# Interface mutations in a nanobody against the S4 domain of a tyrosine–tRNA ligase

The target is the S4 RNA-binding domain of tyrosine–tRNA ligase 2 from Bacillus thuringiensis subsp. konkukian.

Target sequence: KNIVEWLVDLGIEPSRRQAREDINNGAISMNGEKVTDVGTDVTVENSFDGRFIIIRKGKKNYSLVKL

Starting nanobody: QVQLVESGGALVQPGGSLRLSCAASGFTSKYEAMRWYRQAPGKEREWVAAITSTGGHTTYEDSVKGRFTISRDDARNTVYLQMNSLKPEDTAVYYCAAEEFLVDESLGSFTAYDHWGQGTQVTVSS

Predicted complex (target, then binder):
Amino acid sequence: KNIVEWLVDLGIEPSRRQAREDINNGAISMNGEKVTDVGTDVTVENSFDGRFIIIRKGKKNYSLVKL
Amino acid sequence: QVQLVESGGALVQPGGSLRLSCAASGFTSKYEAMRWYRQAPGKEREWVAAITSTGGHTTYEDSVKGRFTISRDDARNTVYLQMNSLKPEDTAVYYCAAEEFLVDESLGSFTAYDHWGQGTQVTVSS
């Protein structure tokens, strides 16, 4: 699933526009890795143990997403 | 307590190669991402590369793609940055950093901790 759609579906981002903006500004990380491309597809390879992804938005906004 | 110790910084000529090491100890969680940052004189610290603890997924800043490679040796708790085709613009203090996640899956909660090394100087000059 595309990262922009996924962040909106989870409620982490309020809109696709905001999600793209935050990604392009380097504000989004998955499990400590910065997301650099709005075209990124999220797969089990991005997860810890195939079980969860920790999303950081900015410096302090964290969400744990169970897969 | 977590300690990150960088080594391998040196003076090298343009076009040269250098391998940085970051020896890590003291993590209490297997869930972490190791990262390299760099800071040139008078500039903001910038992210360079990252590698996760499980699965070994890697990412790179665009300006170093194809020239730098991050890797890890879990048996030695060490992360490496292999830097090839070095340019004067790569001159900086290179920092190893880690984001450690203490996860409680039963509560759906976690705590994130940031850890930083003290840096190692890389100078690319003829």

The site combines a hydrophobic patch (target Phe48, Phe52, Ile54, Tyr62 and Leu64) with a polar stretch from Asn31 to Glu33 and the charged residues Asp49, Arg51, Arg56 and Lys66. Numbering is sequential along each chain and follows no antibody scheme.

All structures and mutational effects described here come from computational prediction, not measurement. Each step mutates the parent, the best nanobody so far, and is compared with it.

## 1. Tyr31Val and Glu99Ile

Binder Tyr31, in CDR1, lies against target Phe48 and Phe52 and hydrogen-bonds to Asp49. Binder Glu99, in CDR3, forms a salt bridge with target Arg56 and a hydrogen bond with Tyr62. The variant is a poorer predicted binder. It cannot be placed reliably, perhaps because aliphatic side chains supply none of these polar bonds.

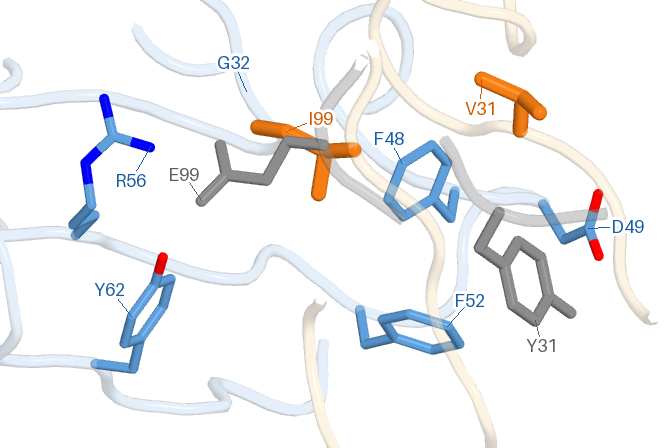
Tyr31Val and Glu99Ile overlaid on the parent pose near target Asp49 and Arg56, with old side chains gray, new ones orange and target residues blue. These views use one predicted model apiece and draw its polar contacts as dashes; a bond that most other predictions lack is treated as absent in the text.

## 2. Gly108Gln and Phe110Asn

In CDR3, Gly108 grazes target Lys66, while Phe110 covers target Ile54, Tyr62, Ser63 and Leu64. The pair is predicted to impair binding. No dependable complex emerges, but a polar amide probably suits this hydrophobic surface poorly.

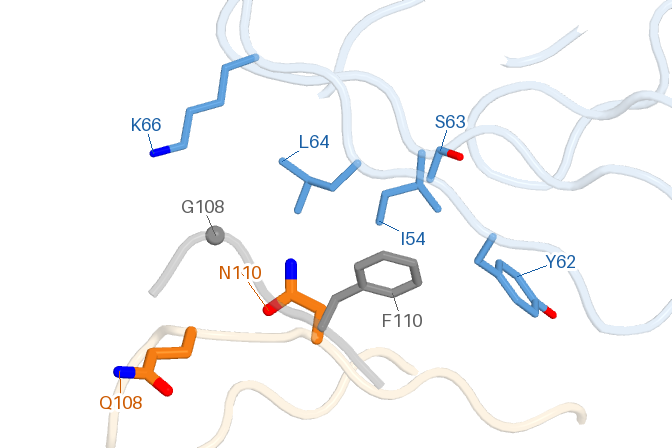
Gly108Gln and Phe110Asn overlaid on the parent pose near target Ile54, Tyr62, Leu64 and Lys66.

## 3. Tyr31His and Arg35Gln

Binder Tyr31 contacts target Phe48, Asp49 and Phe52, and binder Arg35 sits near the like-charged target Arg56. The change is computed to be unfavorable, and the pose is uncertain. Any relief of repulsion may be outweighed by losing the tyrosine.

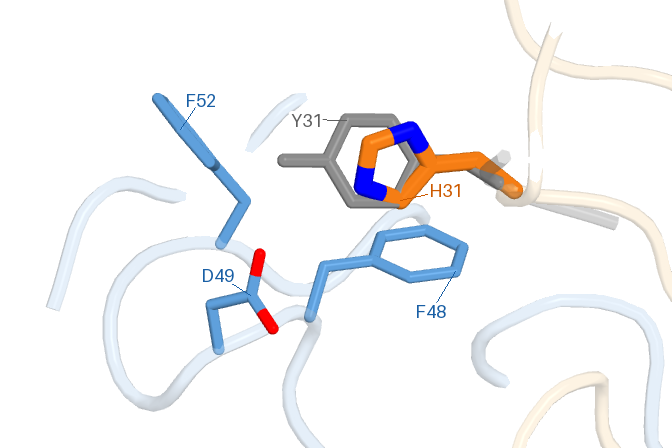
Tyr31His beside target Phe48, Asp49 and Phe52.

## 4. Tyr31Gln and Phe101Tyr

Both original rings touch target Phe48, and Phe101 in CDR3 also reaches target Asn31, Ile54 and Tyr62. The result is a poorer predicted binder with no reliable placement. Removing one ring or burying a hydroxyl on the other could be responsible.

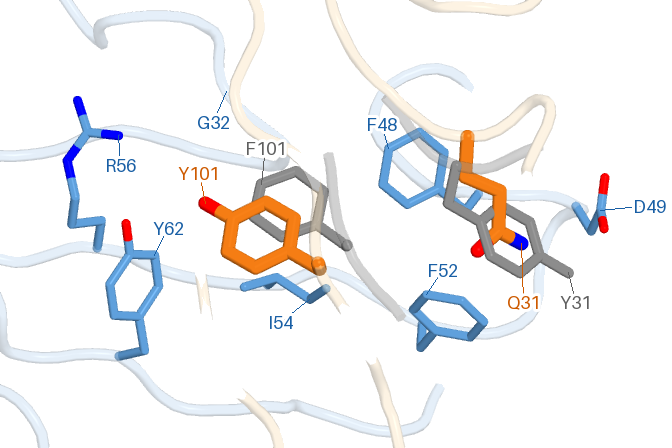
Tyr31Gln and Phe101Tyr overlaid on the parent pose near target Phe48, Phe52, Ile54 and Tyr62.

## 5. Glu32Tyr and Ala33Thr

In CDR1, Glu32 skims target Phe48 and Ala33 rests on target Gly32. These mutations are predicted to improve binding greatly, and the variant becomes the parent. Binder Tyr32 remains peripheral, while Thr33 keeps the alanine's contact and adds a hydrogen bond to the target Asn31 backbone. That bond is a plausible cause, although removing a negative charge may also help.

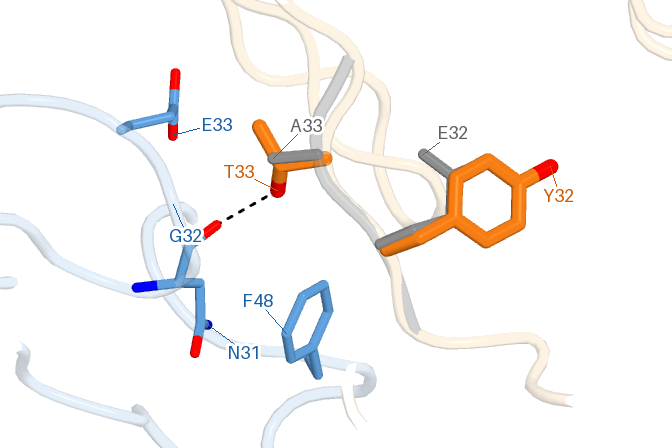
Glu32Tyr and Ala33Thr beside target Asn31, Gly32 and Phe48.

## 6. His57Tyr and Glu105Arg

His57 in CDR2 hydrogen-bonds to target Glu33 and touches target Glu45, while Glu105 in CDR3 pairs with target Arg51. The change is computed to be strongly unfavorable. The new contacts are uncertain, but reversing the charge would turn a salt bridge into repulsion.

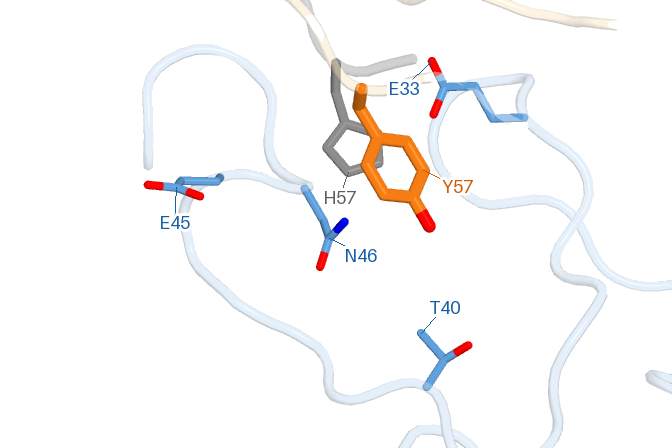
His57Tyr near target Glu33, Glu45 and Asn46.

## 7. Tyr31Leu and Tyr32Ala

Binder Tyr31 engages target Phe48, Asp49 and Phe52, whereas its neighbor only brushes Phe48. The variant is a much poorer predicted binder and lacks a trustworthy pose. Losing the better-connected Tyr31 seems the likelier cause.

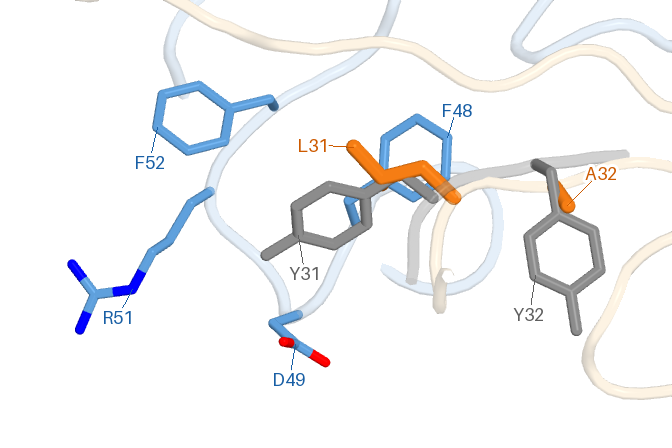
Tyr31Leu and Tyr32Ala near target Phe48, Asp49 and Phe52.

## 8. Thr33Met and Val103Ile

Binder Thr33 bonds to the target Asn31 backbone, and Val103 in CDR3 leans on target Phe52. The pair is predicted to impair binding severely, leaving the geometry unresolved. Methionine cannot donate that hydrogen bond, and either larger side chain may crowd the interface.

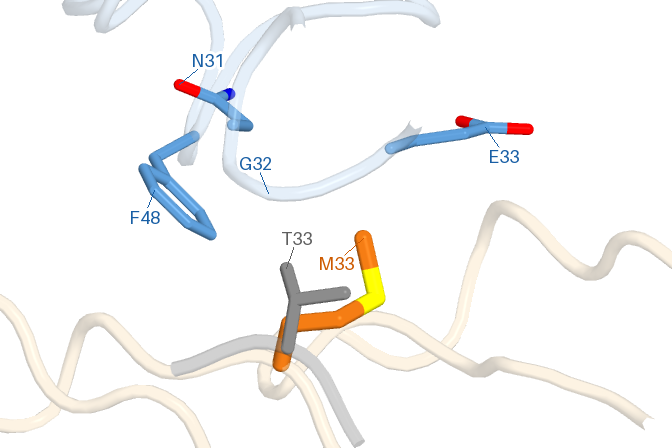
Thr33Met beside target Asn31, Gly32 and Glu33.

## 9. Ser53Tyr and Phe110Asn

Ser53 in CDR2 scarcely reaches target Phe48, while binder Phe110 spans target Ile54 and Tyr62 through Leu64. This is a much poorer predicted binder. The new tyrosine meets Phe48, but the asparagine retains only Ile54. Binder Phe101 gains contact with target Gly32, and binder Thr59 loses a hydrogen bond to target Glu33. The losses probably outweigh the added packing.

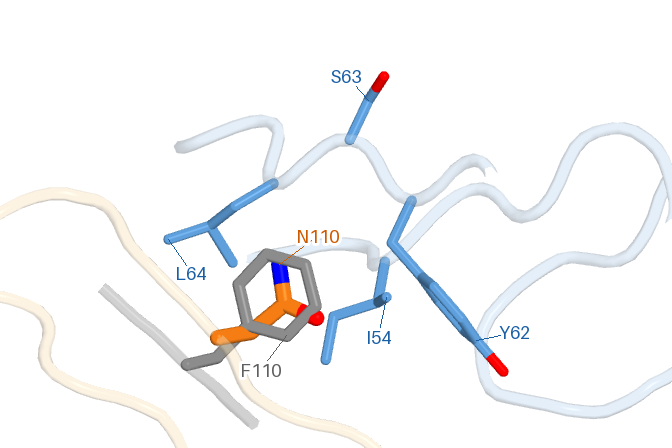
Phe110Asn near target Ile54, Tyr62, Ser63 and Leu64.

## 10. His57Ser and Phe110Val

Binder His57 contacts target Glu33 and Glu45, and binder Phe110 covers the patch around target Ile54. The change is computed to be favorable and is carried forward. Serine preserves the hydrogen bond to Glu33, and valine holds target Ile54 and Tyr62, while framework Trp47 loses target Lys34. A compact hydrophobe may fit more easily, but the reduced contacts do not themselves explain the gain.

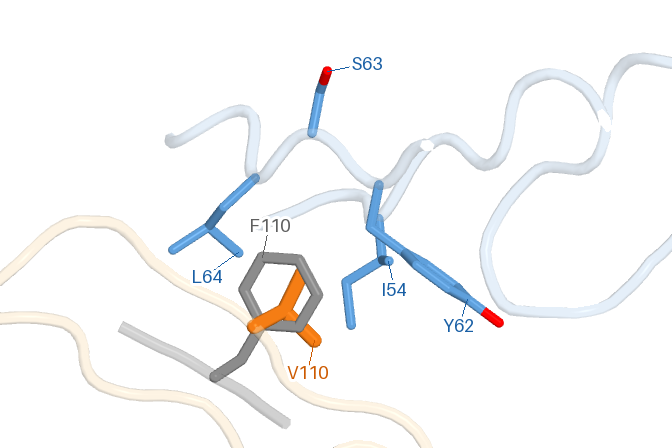
Phe110Val near target Ile54, Tyr62, Ser63 and Leu64.

## 11. Ser53Phe and Thr58His

In CDR2, Ser53 and Thr58 lightly touch target Phe48 and Glu33, respectively. Replacing them is predicted to impair binding sharply. Phenylalanine finds no stable partner, histidine remains marginal, and binder Thr59 loses its packing and hydrogen bonds with Glu33. The added bulk may displace the loop.

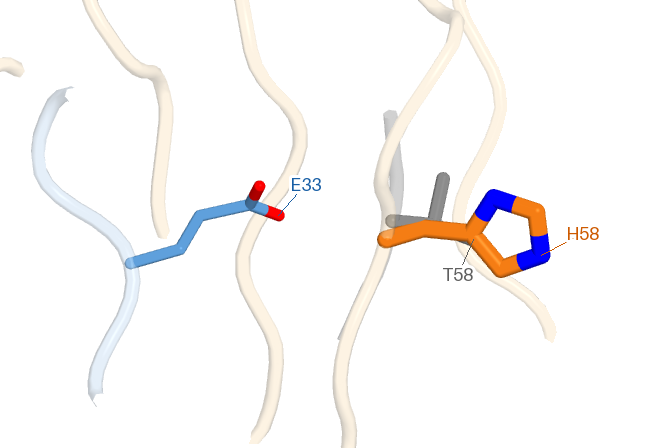
Thr58His beside target Glu33.

## 12. Thr52His and Phe101Leu

Thr52 in CDR2 rests against target Glu33, and binder Phe101 nestles among target Asn31, Gly32, Phe48, Ile54 and Tyr62. The variant is a far poorer predicted binder, with no credible docking. Leucine may underfill the ring's space, or histidine may crowd Glu33.

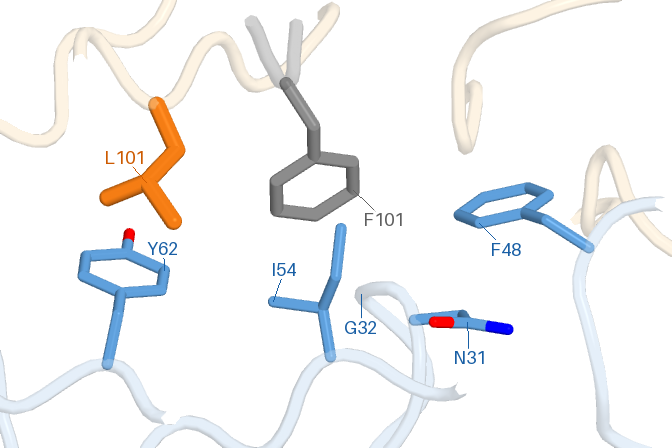
Phe101Leu overlaid on the parent pose near target Asn31, Phe48, Ile54 and Tyr62.

## 13. Thr33Val and Val110Leu

Binder Thr33 bonds to target Asn31, and binder Val110 contacts target Ile54 and Tyr62. The pair is computed to be highly unfavorable. Although leucine additionally reaches target Leu64, the bond to Asn31 disappears, as do binder Phe101's contact with Asn31 and binder Thr59's hydrogen bonds to target Glu33. Because valine resembles threonine in shape, the missing hydroxyl is a reasonable suspect.

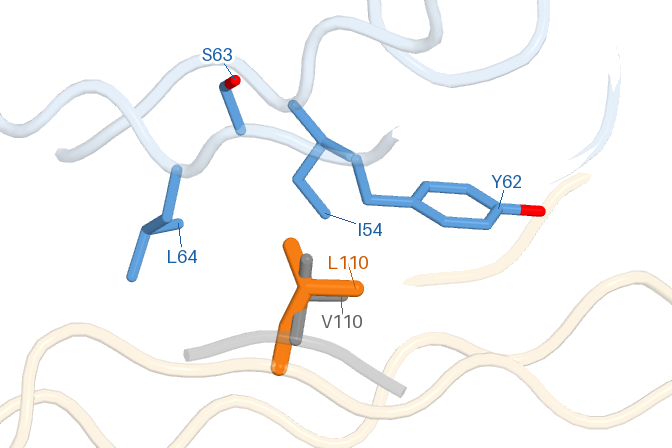
Val110Leu near target Ile54, Tyr62 and Leu64.

## 14. Arg35Tyr and Ala50Tyr

In this parent, binder Arg35 hydrogen-bonds to the target Gly32 backbone near target Arg56, and Ala50 in CDR2 grazes target Glu33. The mutations are predicted to impair binding greatly. Binder Tyr35 keeps the backbone bond and Tyr50 bonds to Glu33, but that glutamate loses its contact with binder Thr52 and its hydrogen bonds with Thr59. The new rings may disrupt a better arrangement.

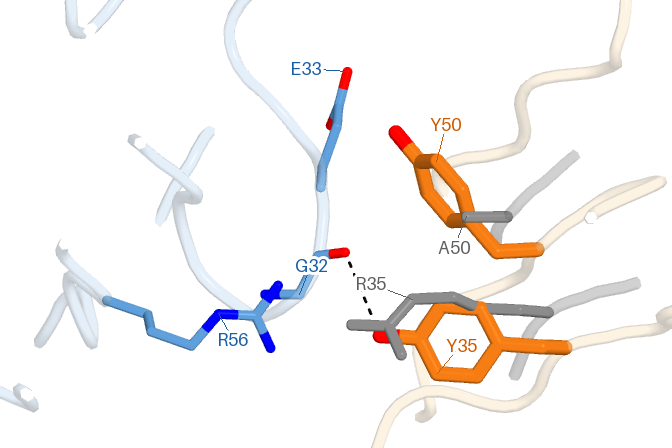
Arg35Tyr and Ala50Tyr near target Gly32, Glu33 and Arg56.

## 15. Tyr31Phe and Thr33Val

Binder Tyr31 and Thr33 hydrogen-bond to target Asp49 and Asn31, respectively. Removing both hydroxyls gives a much poorer predicted binder. Phenylalanine still meets target Phe48 and Phe52, but both bonds vanish and valine makes only glancing contact. Binder Thr52 and Thr59 also lose interactions with target Glu33, suggesting that polar bonds from CDR1 help position CDR2.

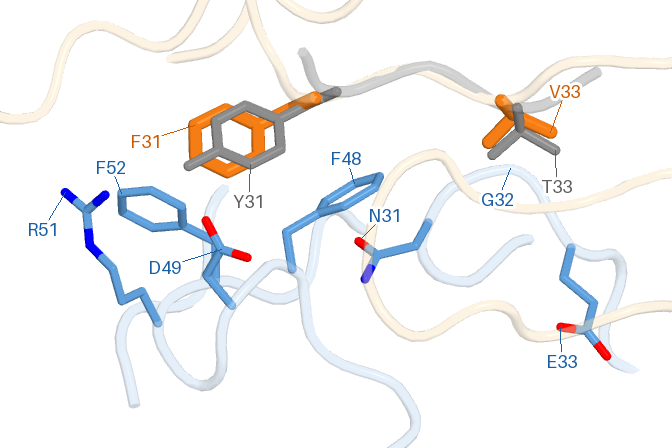
Tyr31Phe and Thr33Val near target Asn31, Phe48, Asp49 and Phe52.

## 16. Ser57His and Gly108Tyr

Binder Ser57 hydrogen-bonds to target Glu33, and binder Gly108 just reaches target Leu64. The variant is a better predicted binder and becomes the parent. The restored histidine keeps the bond and adds packing against target Glu33 and Glu45, while tyrosine lies against target Lys66. Either enlarged contact could account for the gain.

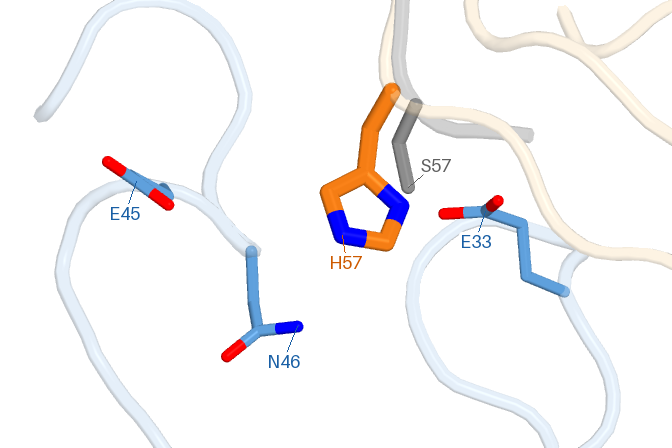
Ser57His beside target Glu33, Glu45 and Asn46.

## 17. Thr54Gly and Asp114Glu

Thr54 in CDR2 touches target Phe48, whereas Asp114 in CDR3 has no persistent target partner. The change is computed to be roughly neutral, and the parent is retained. Neither new residue engages the target consistently, so the threonine contact appears dispensable.

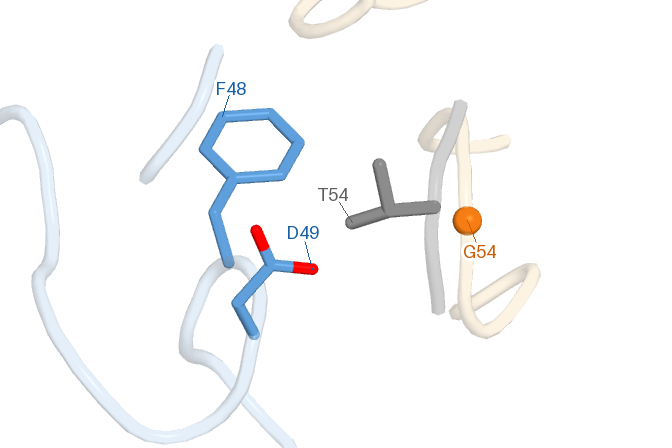
Thr54Gly near target Phe48 and Asp49.

## The resulting design and the target's preferences

The best design comes from step 16 and differs from the start by Glu32Tyr, Ala33Thr, Gly108Tyr and Phe110Val. It is a much better predicted binder than the starting nanobody, with an interface modelled at moderate confidence.

Final nanobody: QVQLVESGGALVQPGGSLRLSCAASGFTSKYYTMRWYRQAPGKEREWVAAITSTGGHTTYEDSVKGRFTISRDDARNTVYLQMNSLKPEDTAVYYCAAEEFLVDESLYSVTAYDHWGQGTQVTVSS

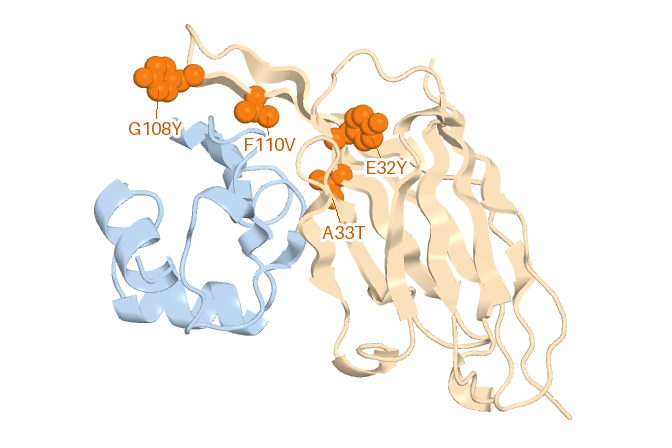
The final complex, with the target pale blue, the binder pale orange and side chains that differ from the start as orange spheres.

Because mutations come in pairs, preferences at single positions are inferences. Over the hydrophobic patch, the predictions favor aromatic binder residues Tyr31 and Phe101, with compact valines at 103 and 110. Along the polar stretch, they favor binder Thr33 bonding to the target backbone, and binder Thr52, His57 and Thr59 gathered around target Glu33. Acidic binder residues at 99 and 105 complement target Arg56 and Arg51, and binder Tyr108 adds contact with target Lys66.

The predictions disfavor variants that replace binder Tyr31, remove the hydroxyl at 33, put asparagine at 110 or reverse the charge at 105. They also argue against bulky rings at binder positions 50, 52, 53 and 58, which often accompany lost hydrogen bonds between binder Thr59 and target Glu33.